# Substitutions in a minibinder against a *Paenibacillus* zinc ribbon protein

The target is a zinc ribbon domain-containing protein from *Paenibacillus thiaminolyticus*.

Target sequence: MDKMKLGLNQVKDKAQQTVEVTRISAQIAGKKKDKTAQLTLLGEMVHEAHVKQELTEQMHHIESLSQAIQRLEGEIAALEKQLRKAKGEKICACGAVITQESRFCNHCGQAMPLEPTEIIPASRSRRDDPVLVVNCPQCGALLNGDLENCVLCGGPVK

Starting binder: MNYYDRLASALSLEEAREALRDLEAAEGSPYRTYKAMERLGRRASEASEDGRRYYRALHELFFGGSSQGYRAARFMRRALRRELRRREAAQ

Predicted complex (target, then binder):
């Protein structure tokens, strides 16, 4: 048996897990930053509109921001679930984080149903990104798909 | 010359100075940054096709659930500074 081939596969598997956890964590951090920015924009806009008695005029922006924040909250929750699965973790009803293979919570002793490990297909689905949004090839920023140049770096999108 | 340089070069001297003052004063405030970029975008949309494309994207950049508009404002400030220095040197 070739021990060298077996050791290389184990290192490769660990590296892939680390990359996946890092990728998901970065996506979560980016989404949380976006949510904070949208909340700050909303708060400043509502405050100014209230002082100027212009709330009716700003309702369409308020509605757009609220919808965007709701989308971000759902995306963050889904990514956090994916992150826990990538780490091999689940959460007990008592709030403790435990491994997915555990049959009992080691904090409260409650029985944990075993969940089958799902193999999530490596998917390049465009459903994860809006159809009208693409990554800039120069800086990696998300862009509206109908722009010829990145609004962040100015480089060509195509 | 990048996209923001093209936007800046299409503005009059007075418009470019106003836009830079507005963006610098708005630093740290997402809403004031949006207002500065919206005013700039209205002027740019009258001046060029690049400006019209930017102005059509503006709502999504700020109200679509990302901080991309705030990043765009950083690049726009840099482009306005470059353009105003270029015009001063060309006297």
């Amino acid at each position: 048996m070739d021990k060298m081939k077996l050791g290389l596969n184990q290192v490769k598997d660990k590296a892939q897990q680390t990359v996946e956890v890092t990728r998901i964590s970065a996506q979560i951090a980016g989404k949380k930053k976006d949510k904070t920015a949208q909340l700050t924009l909303l708060g400043e806009m509502v405050h100014e509109a209230h002082v100027k008695q212009e709330l009716t005029e700003q309702m369409h922006h308020i509605e757009s921001l609220s919808q965007a924040i709701q989308r971000l909250e759902g995306e963050i929750a889904a990514l956090e679930k994916q992150l826990r699965k990538a780490k091999g973790e689940k959460i007990c009803a008592c709030g403790a984080v435990i491994t997915q293979e555990s049959r009992f919570c080691n904090h409260c002793g409650q029985a944990m149903p075993l969940e089958p490990t799902e193999i999530i297909p490596a998917s390049r689905s465009r459903r994860d990104d809006p159809v009208l949004v693409v990554n800039c090839p120069q800086c990696g920023a998300l862009l509206n798909g109908d722009l010829e140049n990145c609004v962040l770096c100015g480089g060509p999108v195509k | 010359m990048n996209y923001y340089d093209r936007l800046a070069s299409a503005l009059s001297l007075e418009e470019a100075r106003e836009a830079l003052r507005d963006l610098e004063a708005a630093e740290g405030s997402p809403y004031r940054t949006y207002k500065a970029m919206e005013r700039l975008g209205r002027r740019a949309s009258e001046a060029s096709e690049d400006g019209r494309r930017y102005y059509r994207a503006l709502h999504e950049l700020f109200f679509g659930g990302s901080s991309q508009g705030y990043r765009a404002a950083r690049f726009m400030r840099r482009a306005l500074r470059r353009e105003l220095r270029r015009r001063e040197a060309a006297q």

Every structure and binding outcome here is computed, and none has been measured.

## 1. Gln68Asn

The binder's Gln68, in helix 5, rests against the target's Leu142. Taken on its own, Gln68Asn appears to be binding-neutral in the prediction, so the starting design remains the running best. The shorter amide only grazes target Asn135 and Leu142, suggesting that close packing here contributes little.

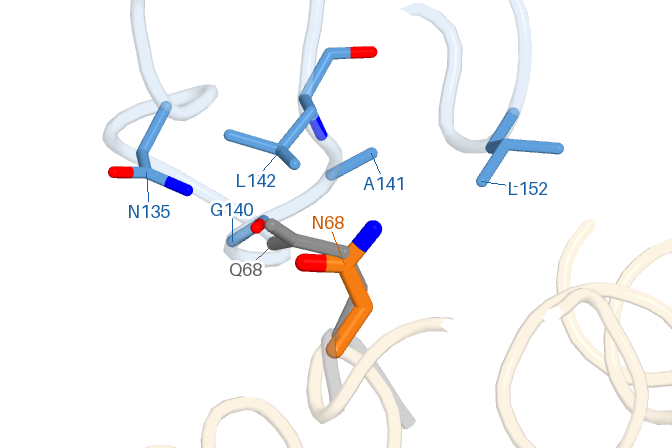
Gln68Asn near target Asn135 and Leu142, with the old side chain gray, the new one orange and target residues blue. Dashes in these pictures mark polar contacts in a single prediction; the text goes by what most predictions agree on, which may be fewer bonds.

## 2. Ser67Arg

Ser67, in the binder loop before helix 5, hydrogen-bonds to target Asp34 through both backbone and side chain. Edited by Ser67Arg, the binder is predicted to bind far more strongly, and this variant becomes the running best. Arginine forms a salt bridge with Asp34 and lies along target Lys33 and Ala37. The charge pairing and added packing probably outweigh any repulsion from Lys33.

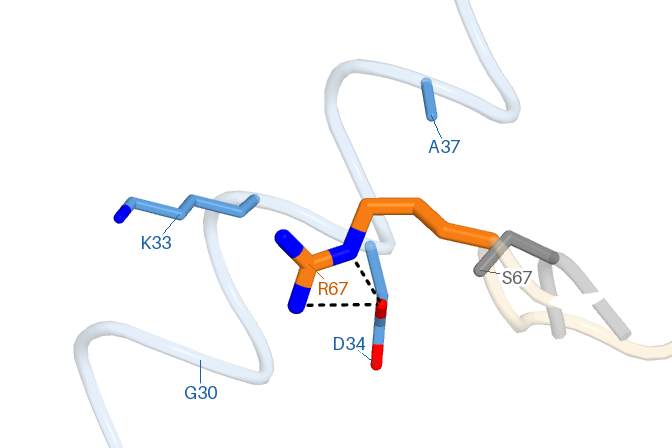
Ser67Arg beside target Lys33, Asp34 and Ala37.

## 3. Pro30Gln

Pro30, at the start of binder helix 3, sits against target Thr40, Leu41 and Glu44. With Pro30Gln in place, predicted binding falls, and proline stays. Glutamine still meets Thr40 and Leu41, and its backbone hydrogen-bonds to Glu44. However, binder Ser29 loses its hydrogen bond to Glu44, Lys35 its salt bridge to target Glu48, and Tyr4 its contact with target Leu152. Proline's rigidity may help position the surrounding interface.

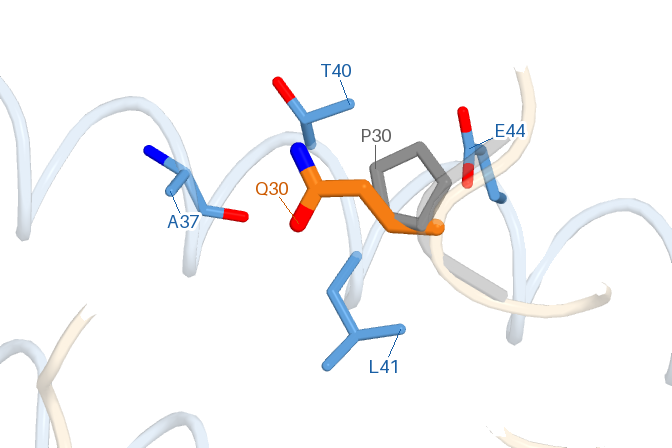
Pro30Gln beside target Thr40, Leu41 and Glu44.

## 4. Gly28Lys/Tyr31Ile/Arg67Pro

The binder's loop residue Gly28 brushes target Glu44, while Tyr31 in helix 3 covers Leu41, Glu44, Met45 and Glu48. Arg67 pairs with target Asp34. This variant's modelled engagement with the target fades sharply, and it is set aside. Lys28 finds no stable partner, Ile31 no longer reaches Leu41, and Pro67 touches target Asp34 and Gln38 without a salt bridge. Losing either the aromatic ring or the charge could be costly, but the effects cannot be separated.

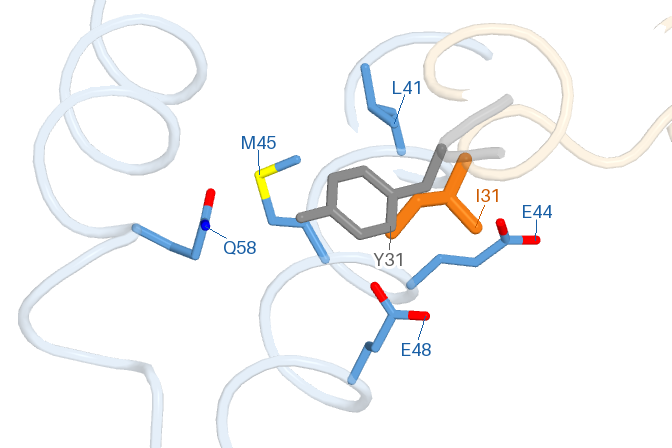
Tyr31Ile among target Leu41, Glu44, Met45 and Glu48.

## 5. Tyr3Thr/Phe63Met/Gly65Met

Binder Tyr3, in helix 1, contacts target Cys139 and Leu152. Phe63, in helix 4, nestles against target Leu41, His61 and Leu65, and the backbone of loop residue Gly65 hydrogen-bonds to target Gln38. Together, these substitutions appear to disfavor predicted binding heavily, and none is kept. The complex has no reliable arrangement from which to read new contacts. Removing aromatic rings or constraining a glycine loop might each be responsible.

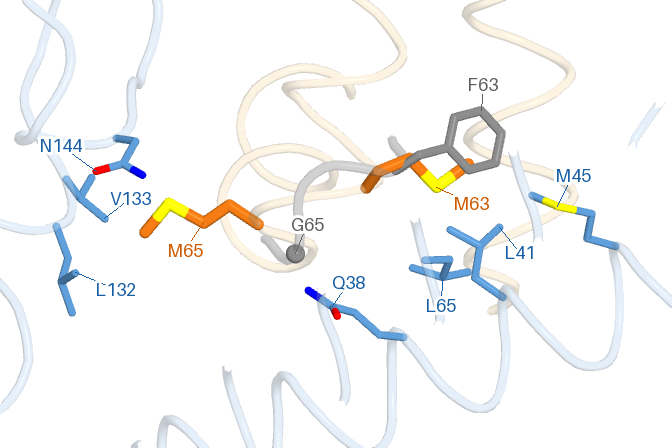
Phe63Met and Gly65Met, shown with target residues including Gln38, Leu41, Met45 and Leu65.

## 6. Tyr70Phe

Tyr70, in binder helix 5, lightly touches target Ala37 and Leu41. Edited by Tyr70Phe, the binder is expected to bind about as strongly, so the running best stands. Phenylalanine settles against Leu41, and binder Gln68 picks up target Leu143, without evident benefit. The hydroxyl seems dispensable.

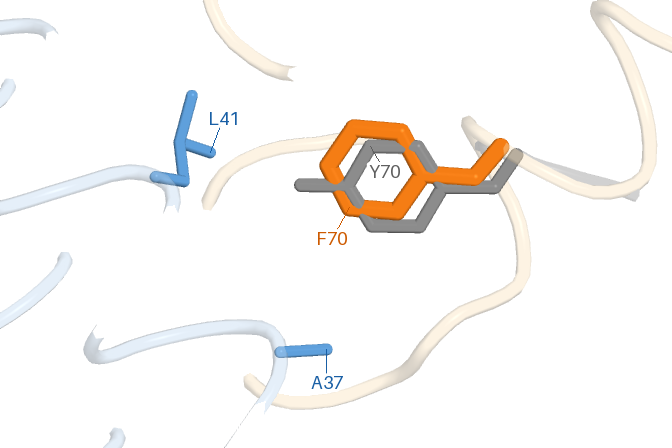
Tyr70Phe near target Ala37 and Leu41.

## 7. Tyr3Arg/Phe63Trp/Arg67Thr

Binder Tyr3 lies against target Cys139 and Leu152, Phe63 against Leu41, His61 and Leu65, and Arg67 against Lys33, Asp34 and Ala37. With these substitutions in place, computed binding falls steeply, and the variant is dropped. Arg3 hydrogen-bonds to the backbone of target Val151 and touches Cys153, while Trp63 adds target Met45. Thr67 merely rests on Asp34. The missing salt bridge is a plausible cause, though the other substitutions may share the blame.

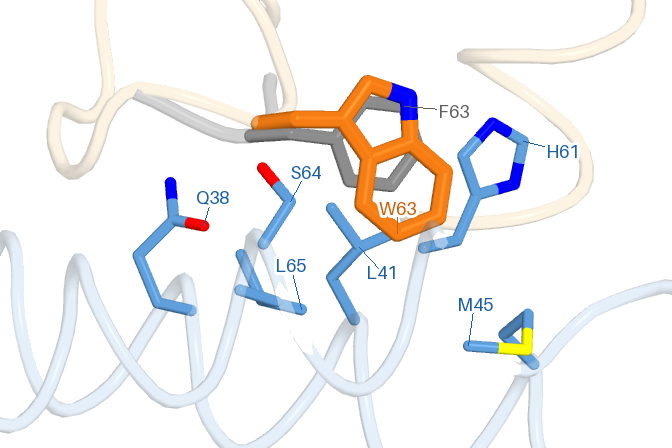
Phe63Trp among target Leu41, Met45, His61 and Leu65.

## 8. Phe75Arg

Phe75, in binder helix 5, leans on target Leu142. The Phe75Arg variant's predicted engagement remains steady, leaving the running best unchanged. Arginine only skims target Leu152. Since a charged chain can replace the ring, the Leu142 contact is probably peripheral.

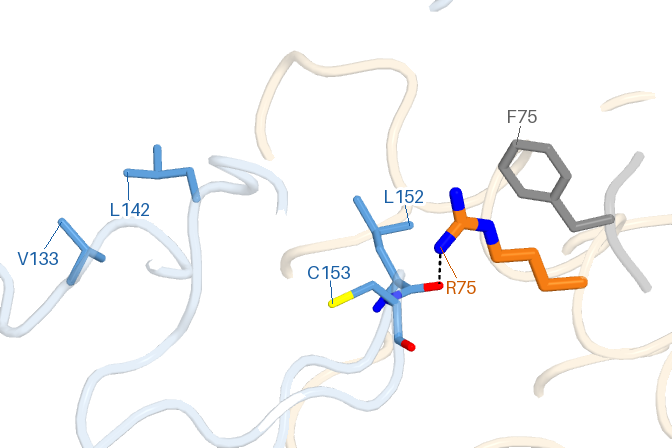
Phe75Arg near target Leu142 and Leu152.

## 9. Arg67Phe

The binder's Arg67 combines a salt bridge to target Asp34 with packing along Lys33 and Ala37. Taken on its own, Arg67Phe appears strongly unfavorable for predicted binding, and arginine is retained. No dependable binding geometry emerges. Phenylalanine offers bulk but no polar partner for Asp34, so size alone is unlikely to explain arginine's advantage.

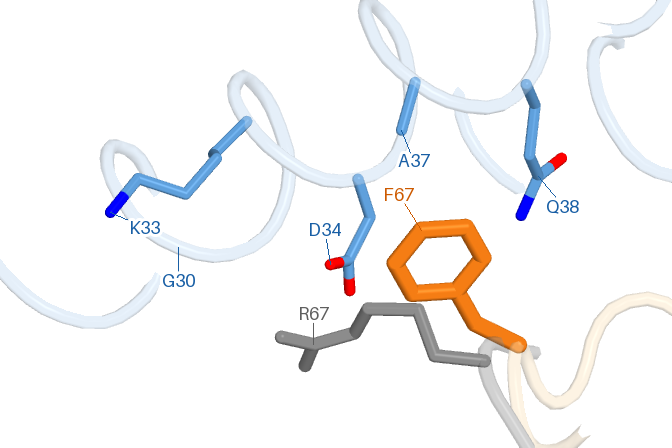
Arg67Phe, shown with target Lys33, Asp34 and Ala37.

## 10. Tyr4Phe

Tyr4, in binder helix 1, contacts target Ala141 and Leu152. Edited by Tyr4Phe, the binder is predicted to bind less strongly, so tyrosine stays. Phenylalanine holds no consistent contact with the target. The hydroxyl may help seat the ring, although no hydrogen bond to the target accounts for this.

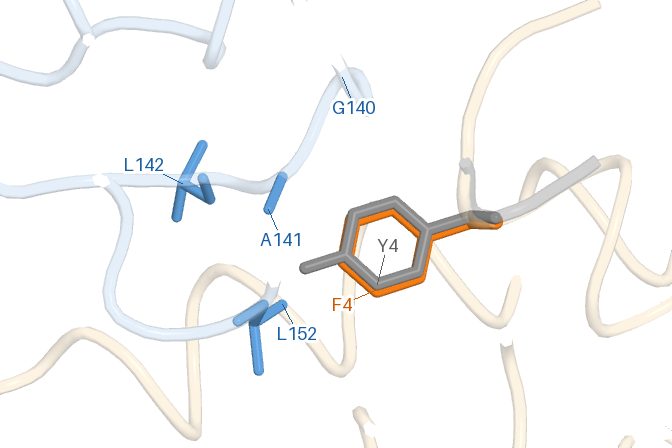
Tyr4Phe near target Ala141 and Leu152.

## 11. Pro30Ile

Binder Pro30 again starts out against target Thr40, Leu41 and Glu44. With Pro30Ile in place, modelled binding falls, and the substitution is rejected. Isoleucine extends to target Ala37, but binder Tyr4 and Leu61 lose target Leu152, and binder Tyr34 loses target His61. Both a polar and a hydrophobic replacement disturb contacts elsewhere, which points to proline's shape and backbone restraint.

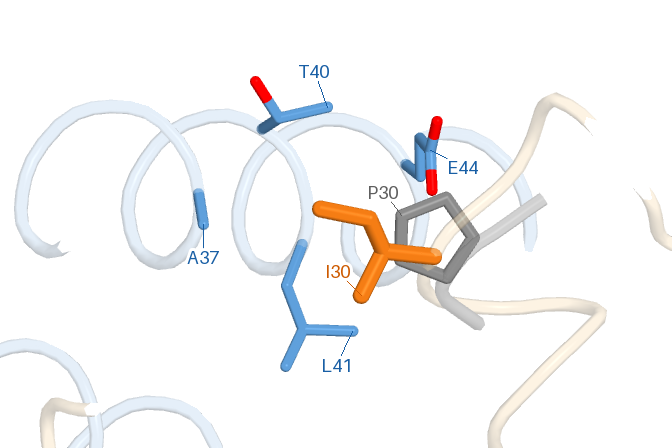
Pro30Ile beside target Ala37, Thr40, Leu41 and Glu44.

## 12. Tyr31Trp/His59Tyr/Phe75Leu

Binder Tyr31 spans target Leu41, Glu44, Met45 and Glu48. His59, in helix 4, hydrogen-bonds to target Ser64, and Phe75 touches target Leu142. This variant's predicted engagement intensifies, making it the running best. Trp31 keeps the old contacts and adds a hydrogen bond to Glu48, presumably through its indole NH. Tyr59 stacks against and hydrogen-bonds to target His61 and Ser64. Leu75 has no lasting target contact, and binder Tyr34 loses His61. The new aromatics are the likelier contributors, but this variant isolates neither.

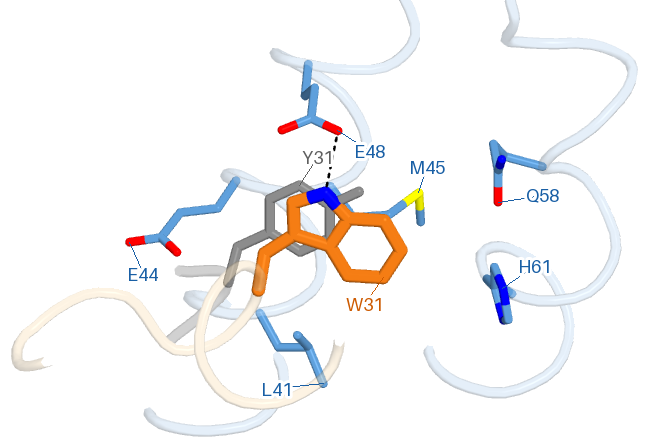
Tyr31Trp among target Leu41, Glu44, Met45 and Glu48.

## 13. Trp31Tyr/Phe63Leu/Arg67Ala

Binder Trp31 hydrogen-bonds to target Glu48, and Phe63 sits against Leu41, His61 and Leu65. Arg67 pairs with target Asp34 and here also hydrogen-bonds to the Gly30 backbone. Together, these substitutions appear to disfavor computed binding severely, and all are discarded. The binder's placement becomes uncertain. Each side chain shrinks at a well-engaged position, so the losses may accumulate.

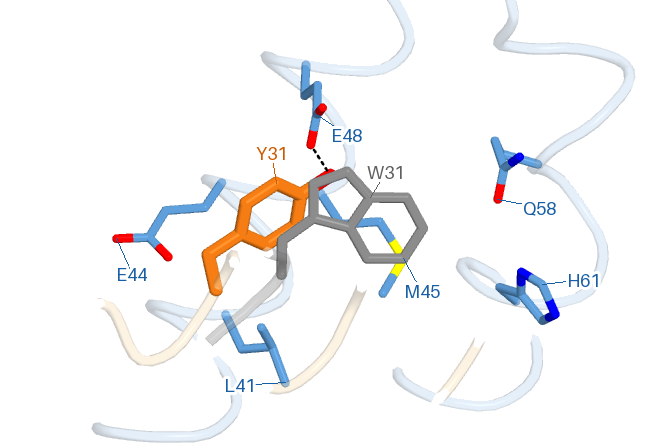
Trp31Tyr, shown with target Leu41, Glu44, Met45 and Glu48.

## 14. Tyr59Phe

Binder Tyr59 makes both packing contacts and hydrogen bonds with target His61 and Ser64. Edited by Tyr59Phe, the binder is expected to bind about as strongly, and the running best keeps tyrosine. Phenylalanine gives up the hydrogen bonds but lies against target His60, His61 and Ser64, while binder Trp31 gains target Gln58. Ring packing seems sufficient here.

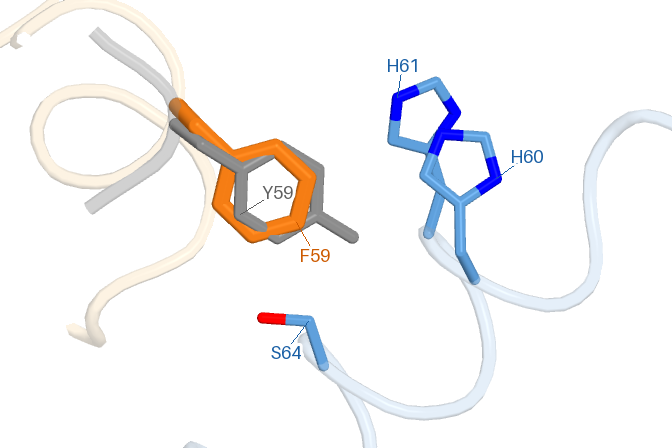
Tyr59Phe beside target His60, His61 and Ser64.

## 15. Trp31Tyr/Glu60Gln/Gln68Ala

Binder Trp31 covers the target from Leu41 to Glu48. Glu60, in helix 4, has no regular target partner, and Gln68 just grazes target Leu142. With these substitutions in place, predicted binding falls markedly, and the variant is not kept. Tyr31 preserves the packing but loses the Glu48 hydrogen bond, and binder Phe63 gains target Met45. Gln60 and Ala68 remain as uninvolved as their predecessors. The lost hydrogen bond may contribute, but the contacts hardly explain so large a drop.

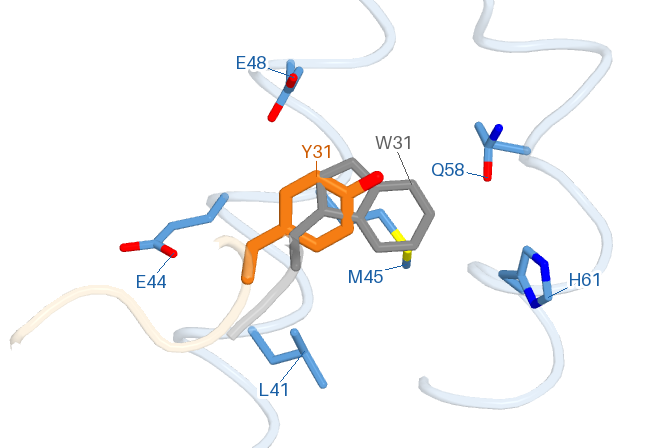
Trp31Tyr facing target Leu41, Glu44, Met45 and Glu48.

## 16. Ser29Tyr

Ser29, in the binder loop before helix 3, hydrogen-bonds to target Glu44. The Ser29Tyr variant's modelled engagement intensifies, and it becomes the running best. Tyrosine trades the hydrogen bond for packing against Glu44, while binder Trp31 gains target Gln58 and His61. The ring probably adds buried surface and may help its tryptophan neighbor settle in.

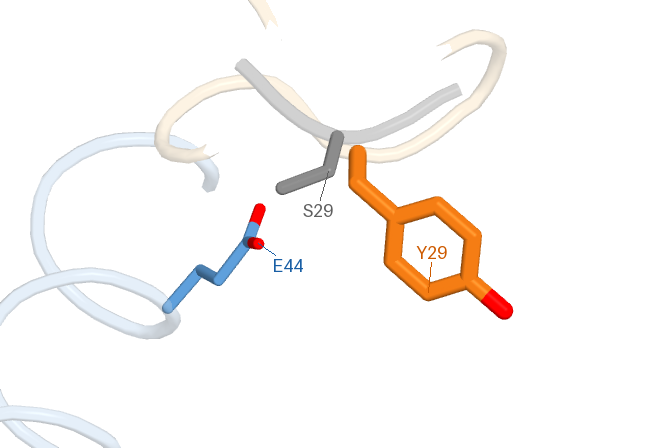
Ser29Tyr beside target Glu44.

## 17. Trp31Tyr

Binder Trp31 now contacts target Leu41, Glu44, Met45, Glu48, Gln58 and His61, with hydrogen bonds to Glu48 and, through its backbone, Glu44. Taken on its own, Trp31Tyr appears to disfavor predicted binding, so tryptophan stays. Tyrosine loses Gln58, His61 and the Glu48 hydrogen bond, and a new backbone hydrogen bond from binder Arg32 to Glu44 does not compensate. This isolates a benefit of tryptophan, likely from its greater reach and indole NH.

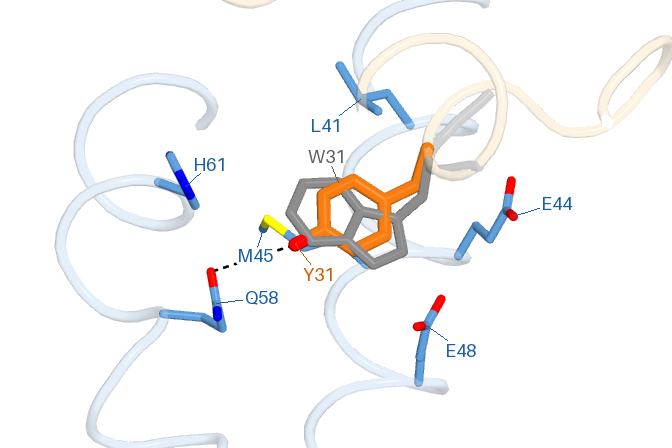
Trp31Tyr with target Leu41, Glu44, Met45, Glu48, Gln58 and His61.

## What this target wants from a binder

The best design overall is variant 16, carrying Ser29Tyr/Tyr31Trp/His59Tyr/Ser67Arg/Phe75Leu. Its interface is confidently modelled, and it is predicted to bind far better than the start.

Final binder: MNYYDRLASALSLEEAREALRDLEAAEGYPWRTYKAMERLGRRASEASEDGRRYYRALYELFFGGSRQGYRAARLMRRALRRELRRREAAQ

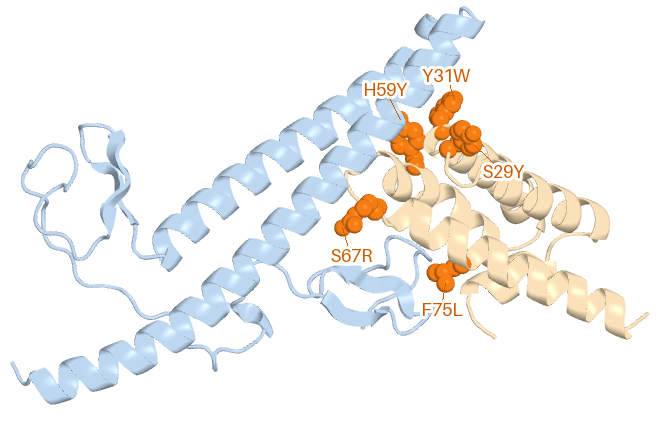
The final complex, with the target pale blue, the binder pale orange and side chains that differ from the start as orange spheres.

The predictions favor an interface centered on the target's helices. Binder position 67 prefers arginine, pairing with target Asp34. Position 31 prefers tryptophan, which covers target Leu41 and Met45 and hydrogen-bonds to Glu48. Beside it, rigid Pro30 fits target Thr40 and Leu41, and Tyr29 does better than serine against Glu44. At binder position 59, tyrosine and phenylalanine serve about equally against target His61 and Ser64.

Binder Phe63 rests on target Leu41, His61 and Leu65, and the neighboring backbone hydrogen-bonds to target Gln38 and Arg71. Keeping Phe63 and Gly65 is prudent, although they were changed only in combinations. The same holds for Tyr3, which joins binder Arg53, Leu61, Gln68 and Arg71 in contacting the target between Gly140 and Gly154. Binder positions 68, 70 and 75 tolerate the single substitutions tried.

The predictions argue against removing the charge at binder position 67, shrinking Trp31, replacing Pro30 or stripping the hydroxyl from Tyr4.